# Redesigning a minibinder against a PD-(D/E)XK endonuclease

The target was a PD-(D/E)XK endonuclease.

Target sequence: MNEFDNTFHLDLERGKVGEQLVRQTFESLGYELKDVSDDSAFWVEDVDYLTADGIKYEVKTDYKLQSTGNLALESQVYYKNYQELNDSWLWTSKADYFIFVNPHDTSCFYSIAAQDLRHLARTERLERYEKDGGYKTTSLILLPLGKYIDCFEIIETA

Starting binder: SKSPMEIFDENKDEVIDIFGGMSKKEIRRMLGNAKEVLIQVKHNPATNTITLRVAAVKPDGSEMQLVRETMDADDPGVVQFAKDKLLDMLRRLA

The predicted pose of the binder on its target:
Amino acid sequence: MNEFDNTFHLDLERGKVGEQLVRQTFESLGYELKDVSDDSAFWVEDVDYLTADGIKYEVKTDYKLQSTGNLALESQVYYKNYQELNDSWLWTSKADYFIFVNPHDTSCFYSIAAQDLRHLARTERLERYEKDGGYKTTSLILLPLGKYIDCFEIIETA
Amino acid sequence: SKSPMEIFDENKDEVIDIFGGMSKKEIRRMLGNAKEVLIQVKHNPATNTITLRVAAVKPDGSEMQLVRETMDADDPGVVQFAKDKLLDMLRRLA
Repeated sequence: MNEFDNTFHLDLERGKVGEQLVRQTFESLGYELKDVSDDSAFWVEDVDYLTADGIKYEVKTDYKLQSTGNLALESQVYYKNYQELNDSWLWTSKADYFIFVNPHDTSCFYSIAAQDLRHLARTERLERYEKDGGYKTTSLILLPLGKYIDCFEIIETA
Repeated sequence: SKSPMEIFDENKDEVIDIFGGMSKKEIRRMLGNAKEVLIQVKHNPATNTITLRVAAVKPDGSEMQLVRETMDADDPGVVQFAKDKLLDMLRRLA
């Protein structure tokens, strides 16, 4: 018997919509993708998909992209419980390409080589922001997509 | 005055925001293979108390209880209480 008057259900797989959109689009173009996002052997690599020839993709669904025009690049994370500062996915991911999805405009998504994104983060004067999540502090670099759009491949969804 | 359920419903976004900032890696590390979180409230009018339960739900339907706390229904801080307990748990797990 349910003893509670009300139950709210919070979906922990919010980013799966973006990943599914990317998978569907790539498969419609003839690519075969291996989904490694739930494989613990790949957790430290920050990779969602692997092609047959070994190309690694990481998909980031950016919920603030529509309203801000910025991609939020996580540079560092400070875990307050451990008092431990770690580089975040911008630097640590083993993906060859990052794919950014705007969940509010799914007509296309944006692909960039990881080395090119890191080059922009190192060389451009970009706004920085510290986000406090209570248990951690995340250091963000804000990349205005419109200004740097020529660095991205725009891929139309199927 | 507002019922505990109305207070919860009006303020549940603050509790949700804690989970909205978790990465996939953090979810896997702290919550395992859970696919959702349940945030549950019960008002016991006989004792005038509110019980808050937060639990992670695994794909097989089993639950990992993260928070279960009871407080006086007259306490206006039920949302902050829930946030504090969730943050304590996440700090311990992180």

Every structure and every change in binding described here was computed, not measured.

## Round 1: Phe8→Trp + Val41→Lys

The Phe8→Trp + Val41→Lys variant had about the same predicted affinity as the starting design. In the binder's first helix, Phe8 had rested against the target's own Phe8, and the larger tryptophan also reached Asn6 and Thr7. On the binder's first strand, Lys41 kept valine's backbone hydrogen bonds to the target's Asp5 and Asn6, adding a salt bridge to Asp5 and a side-chain hydrogen bond to Asn6. The extra contacts brought no net benefit, and neither replacement was kept.

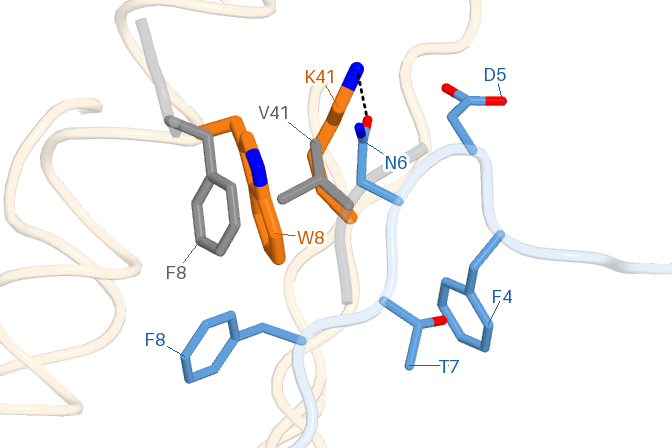
Phe8→Trp and Val41→Lys beside target residues Phe4 through Phe8, with old side chains in gray, new ones in orange and the target's residues in blue. Only one of the repeated predictions is pictured each time, with dashes for its possible hydrogen bonds; the discussion ignores those that don't recur across predictions.

## Round 2: Leu90→Ala + Arg91→Ala

The predicted effect of Leu90→Ala + Arg91→Ala on binding was detrimental. Both residues, in the binder's third helix, had lain against the target's Tyr135, and Arg91 had also hydrogen-bonded to Asn81 and the backbone of Gly134. Ala90 still touched the tyrosine, but Ala91 lost the hydrogen bonds and only grazed the surface. Arginine's reach may have mattered, though the two replacements were not separated.

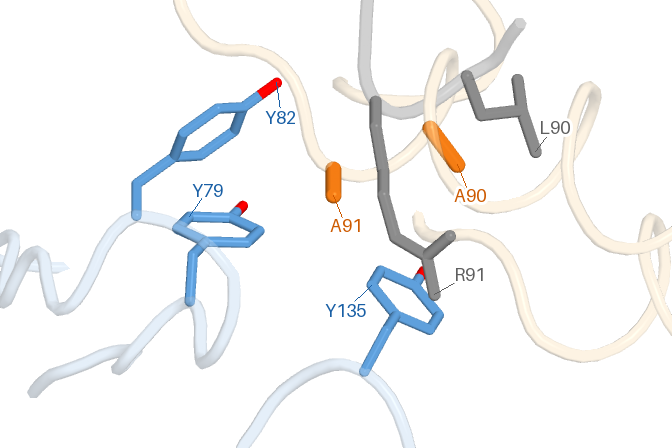
Leu90→Ala and Arg91→Ala near the target's Tyr79, Tyr82 and Tyr135, with the old binder laid onto the new pose.

## Round 3: Val41→Lys + Lys42→Arg

The model suggested that Val41→Lys + Lys42→Arg left affinity far lower than before. Binder Val41 had paired with the target's backbone, while its neighbor Lys42 leaned on the target's Phe4. The variant could not be placed on the target with confidence, so there were no new contacts to interpret. Lys41 had been tolerated in round 1, which cast suspicion on the bulkier tip of Arg42, or on the combination.

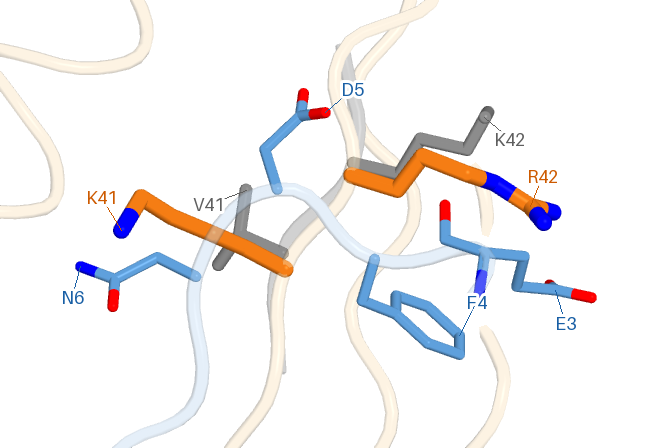
Val41→Lys and Lys42→Arg laid onto the earlier design's pose, beside the target's Glu3, Phe4, Asp5 and Asn6.

## Round 4: Lys24→Gln + Ala34→Ile

For Lys24→Gln + Ala34→Ile, the computed outcome was a large loss, with no reliable bound arrangement. Lys24, in the binder's second helix, had formed salt bridges with the target's Glu19 and Asp48, which neutral glutamine cannot do. Ala34, in a binder loop, had only brushed the target's Leu12. Lost charge pairing or crowding by the branched isoleucine could each have been responsible.

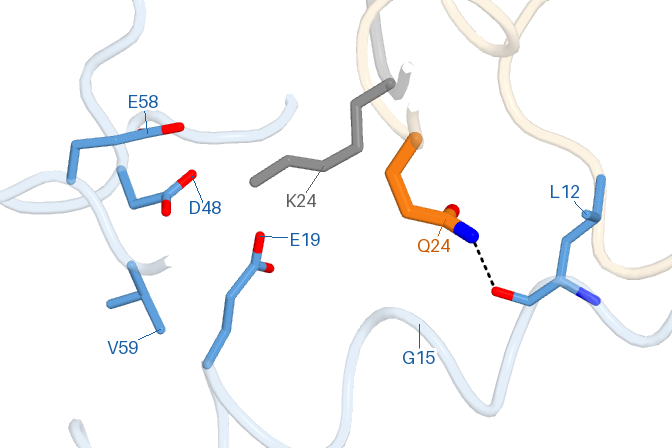
Lys24→Gln, with target residues including Glu19, Asp48 and Glu58.

## Round 5: Phe8→Trp

With Phe8→Trp alone, the binder's modelled hold on the target was weaker. The tryptophan lay against the target's Asn6 and gave up the aromatic contact with the target's Phe8. Nearby, binder Val41 lost its backbone pairing with Asp5, and Gln40 and Lys42 came away from the target's Phe4. Other contacts formed, but the bigger ring seemed to unsettle this end of the strand pairing. The starting design remained the best design so far.

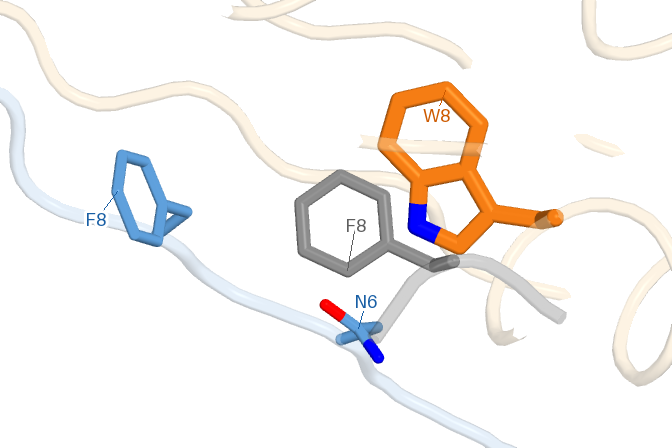
Phe8→Trp in the binder, next to the target's Asn6 and Phe8.

## Round 6: Met22→Phe + Lys24→Arg

The Met22→Phe + Lys24→Arg variant had much lower predicted affinity, and its position on the target was uncertain. Binder Met22, in a loop, had skimmed the target's Tyr135 and Lys136, where a rigid ring might fit poorly. Arginine preserved the charge that Lys24 offered to the target's Glu19 and Asp48, so charge alone could not explain the result. As in round 4, a second replacement clouded the verdict on position 24.

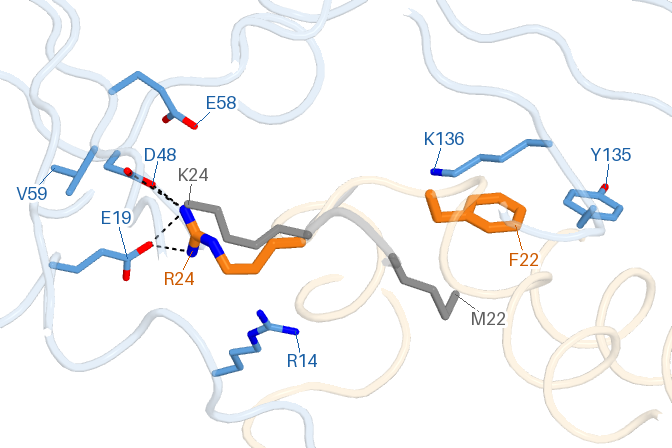
Met22→Phe and Lys24→Arg, with target residues including Glu19, Asp48, Tyr135 and Lys136.

## Round 7: Val41→Lys

On its own, Val41→Lys had a favorable effect on predicted binding. Valine had contributed only backbone hydrogen bonds to the target's Asp5 and Asn6. Lysine retained them, formed a salt bridge with Asp5, and both hydrogen-bonded to and lay along Asn6. A long, positive side chain appeared to suit this polar, acidic spot. In hindsight, Trp8 had probably cancelled the benefit in round 1, and Arg42 had overwhelmed it in round 3. This became the best design so far, and Lys41 was carried forward.

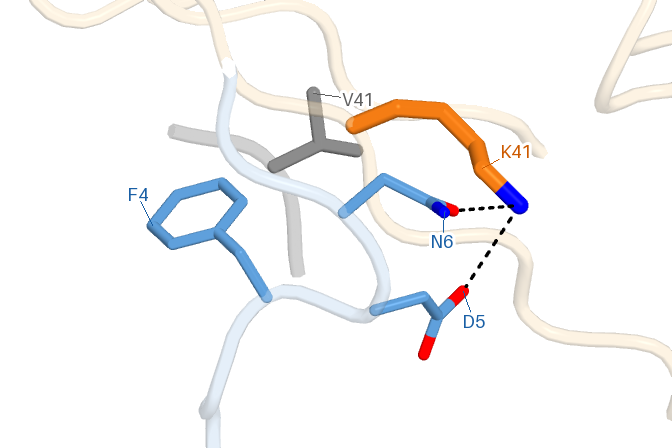
Val41→Lys alongside the target's Phe4, Asp5 and Asn6.

## Round 8: Gly20→Asp + Met30→Ile

The model put affinity for Gly20→Asp + Met30→Ile far above that of the best design so far. Gly20, in the binder's first helix, had made no lasting contact, whereas aspartate formed a salt bridge with the target's Arg14 and nestled against Tyr63. In the second helix, Ile30 took over methionine's contact with the target's Tyr135. The new charge pair was the more visible change, but a less flexible side chain against the tyrosine could also have helped, and neither replacement was tested alone. Both joined Lys41 in the new best design so far.

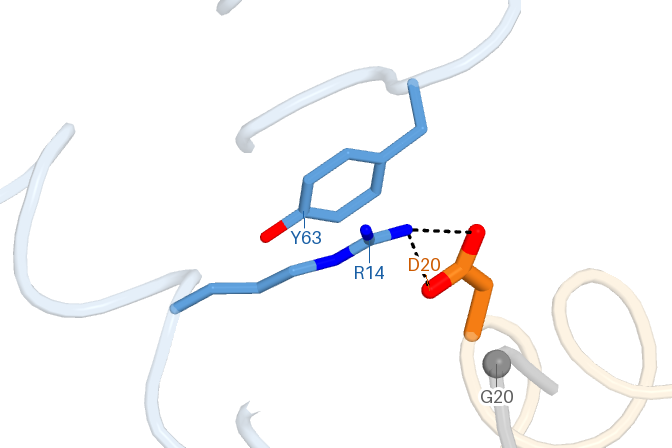
Gly20→Asp with the target's Arg14 and Tyr63.

## Round 9: Glu36→Arg + Arg91→Lys

Against that new benchmark, Glu36→Arg + Arg91→Lys came out as a large predicted loss. On the binder's first strand, Arg36 still touched the target's His9 but lacked glutamate's hydrogen bond to it. Lys91 shifted to the target's Tyr82, abandoning arginine's contacts with Lys80, Asn81, Gly134 and Tyr135. Binder Ile30 also left Tyr135, and Asp17 lost a salt bridge to the target's Lys131. With changes in both regions, neither replacement could be singled out.

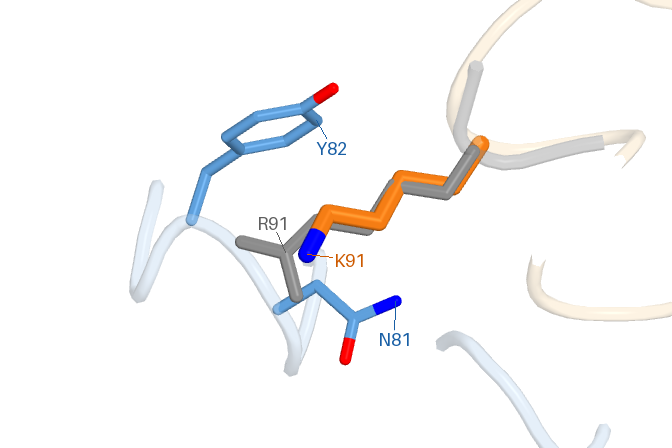
Arg91→Lys near the target's Asn81 and Tyr82, with the old binder laid onto the new pose.

## Round 10: Gly21→Ala

In the Gly21→Ala variant, the binder's computed grip was much weaker. This first-helix position kept its backbone hydrogen bond to the target's Lys136. However, binder Asp17, a turn away, lost its salt bridges to the target's Lys64 and Lys131, and new ones from binder Lys24 and Lys25 apparently did not compensate. Glycine allows close approach and unusual backbone angles, so even an added methyl group may have shifted the helix.

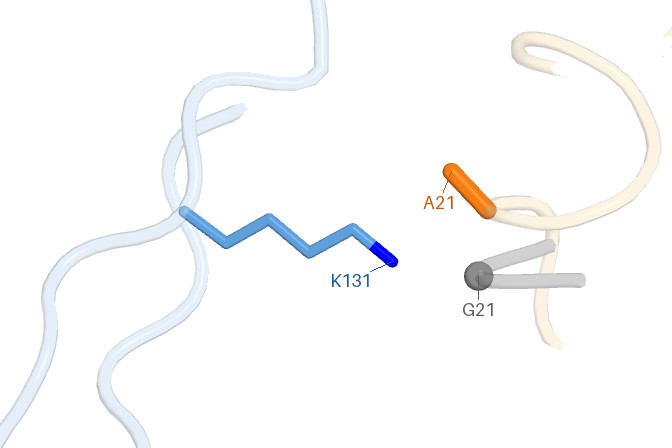
Gly21→Ala with the target's Lys131.

## Round 11: Glu36→Phe

The Glu36→Phe variant had lower predicted affinity than the best design so far. Phenylalanine lay against the target's His9 but could not reproduce glutamate's hydrogen bond. The flanking binder residues loosened too, with Lys35 losing side-chain contact with the target's Glu13, and Val37 with Leu10. Together with round 9, this suggested that His9 favored a hydrogen-bond acceptor over mere bulk.

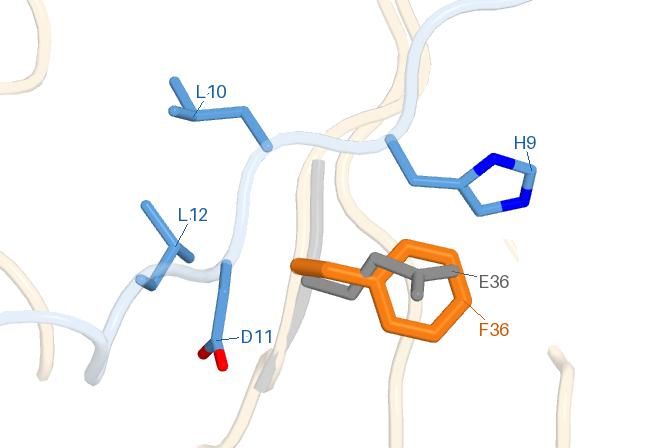
Glu36→Phe beside the target's His9, Leu10, Asp11 and Leu12.

## Round 12: Glu26→Tyr

The modelled effect of Glu26→Tyr was strongly detrimental. From the binder's second helix, Glu26 had hydrogen-bonded to the target's Tyr79 and Tyr135 and formed a salt bridge with Lys136. Tyrosine kept only the packing against Tyr135, and binder Ile30 lost touch with that ring. A carboxylate can accept hydrogen bonds from tyrosine hydroxyls while balancing a lysine's charge, which probably explained why a neutral aromatic was a poor substitute.

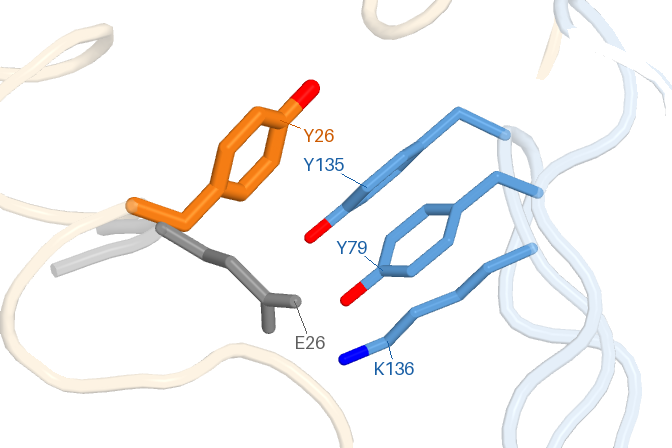
Glu26→Tyr among the target's Tyr79, Tyr135 and Lys136.

## Round 13: His43→Tyr

The model suggested that His43→Tyr left affinity about where it was. This residue on the binder's first strand hydrogen-bonded to the target's Asp5 through its backbone, and tyrosine did the same. A main-chain contact would be expected to depend little on which ring was attached. His43 stayed.

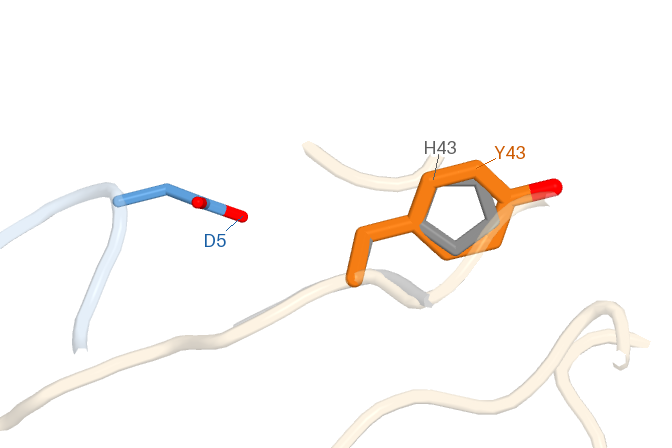
His43→Tyr next to the target's Asp5.

## Round 14: Lys41→Glu + Ala94→Glu

The predicted outcome for Lys41→Glu + Ala94→Glu was a loss. Binder Glu41 preserved the backbone pairing and the hydrogen bond to the target's Asn6, but put a negative charge beside Asp5, where lysine had formed a salt bridge. At the binder's C-terminus, Glu94 touched the target's Tyr135 as alanine had, while Arg91 slipped off that ring. Repulsion from Asp5 would fit the lesson of round 7, although Glu94 may have contributed.

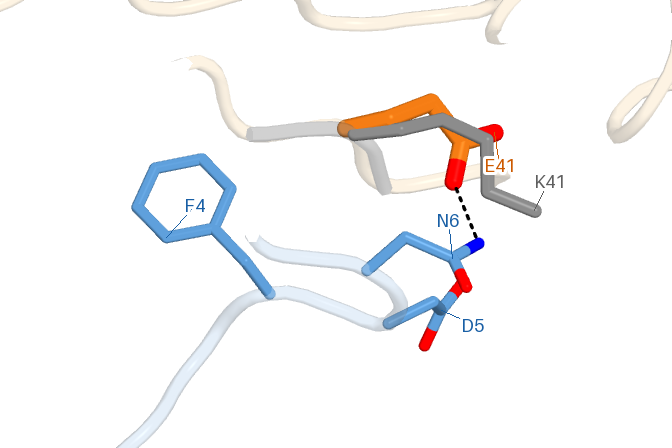
Lys41→Glu beside the target's Phe4, Asp5 and Asn6.

## Round 15: Leu31→Lys

With Leu31→Lys, the binder's hold was predicted to be far weaker. Leu31, in the second helix, had made only glancing contact with the target's Leu12, and lysine made no stable contact, too small a difference to explain the result. In the binder's third helix, though, Leu87 left the target's Gly134, and Arg91 traded contacts with Lys80 and Asn81 for a salt bridge to Asp132. Leucine may have supported the binder's own core, which a charge would disturb.

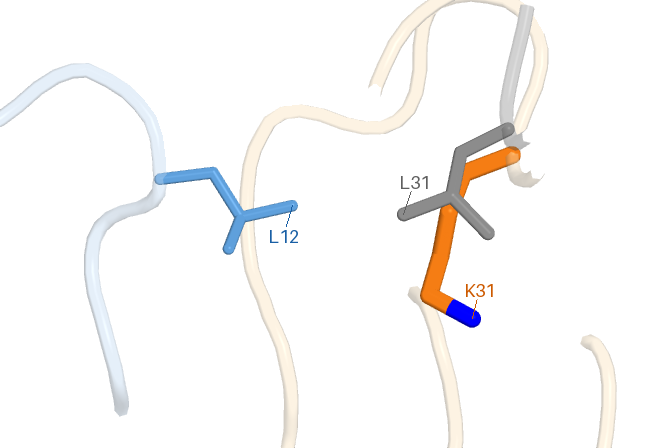
Leu31→Lys near the target's Leu12.

## Round 16: Ile30→Val

The Ile30→Val variant had much lower computed affinity than the best design so far. One carbon shorter than isoleucine, valine no longer rested steadily on the target's Tyr135, and binder Asp17 lost its links to the target's Lys64 and Lys131. Both methionine and isoleucine had reached the tyrosine, so length seemed important here. Ile30 was retained.

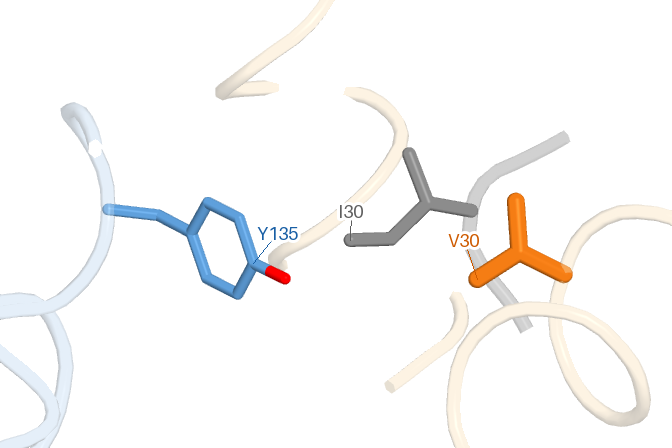
Ile30→Val with the target's Tyr135.

## The final design

The best design overall came from round 8 and carried Gly20→Asp + Met30→Ile + Val41→Lys. It was predicted to bind far better than the start, with a confidently modelled interface.

Final binder: SKSPMEIFDENKDEVIDIFDGMSKKEIRRILGNAKEVLIQKKHNPATNTITLRVAAVKPDGSEMQLVRETMDADDPGVVQFAKDKLLDMLRRLA

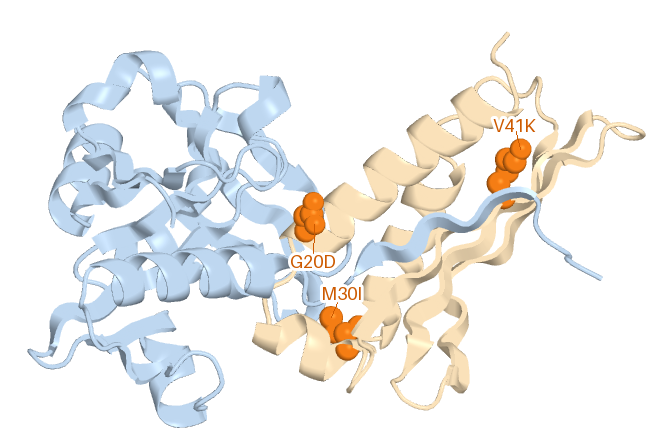
The whole final complex, with the target in pale blue, the binder in pale orange and the side chains that differ from the start as orange spheres.

## What this target wants from a binder

The predictions favored a binder strand, from Lys35 to Lys41, whose backbone paired with the target between Asp5 and Leu12. Along it, they preferred a positive side chain at 41 facing the target's Asp5 and a hydrogen-bond acceptor at 36 facing His9. Binder Ile16, Phe19, Val37 and Ile39 supplied hydrophobic cover for the target's Phe8, Leu10 and Leu12.

Around the target's Tyr135, the predictions favored a carboxylate at binder position 26 and a hydrophobic side chain at 30 long enough to reach the ring. Leu90 and Arg91 also bordered it and looked worth keeping, though they were changed only in paired replacements. Elsewhere, the best design matched charges: binder Asp17 with the target's Lys64 and Lys131, Asp20 with Arg14, and Lys24 with Glu19.

The clearest things to avoid in the binder, by these predictions, were added bulk at Phe8 or Gly21, an aromatic ring at 26 or 36, a shorter side chain at 30 and lysine at 31. Even conservative-looking replacements at Lys24 and Lys42 deserved caution, although the evidence there came only from combinations.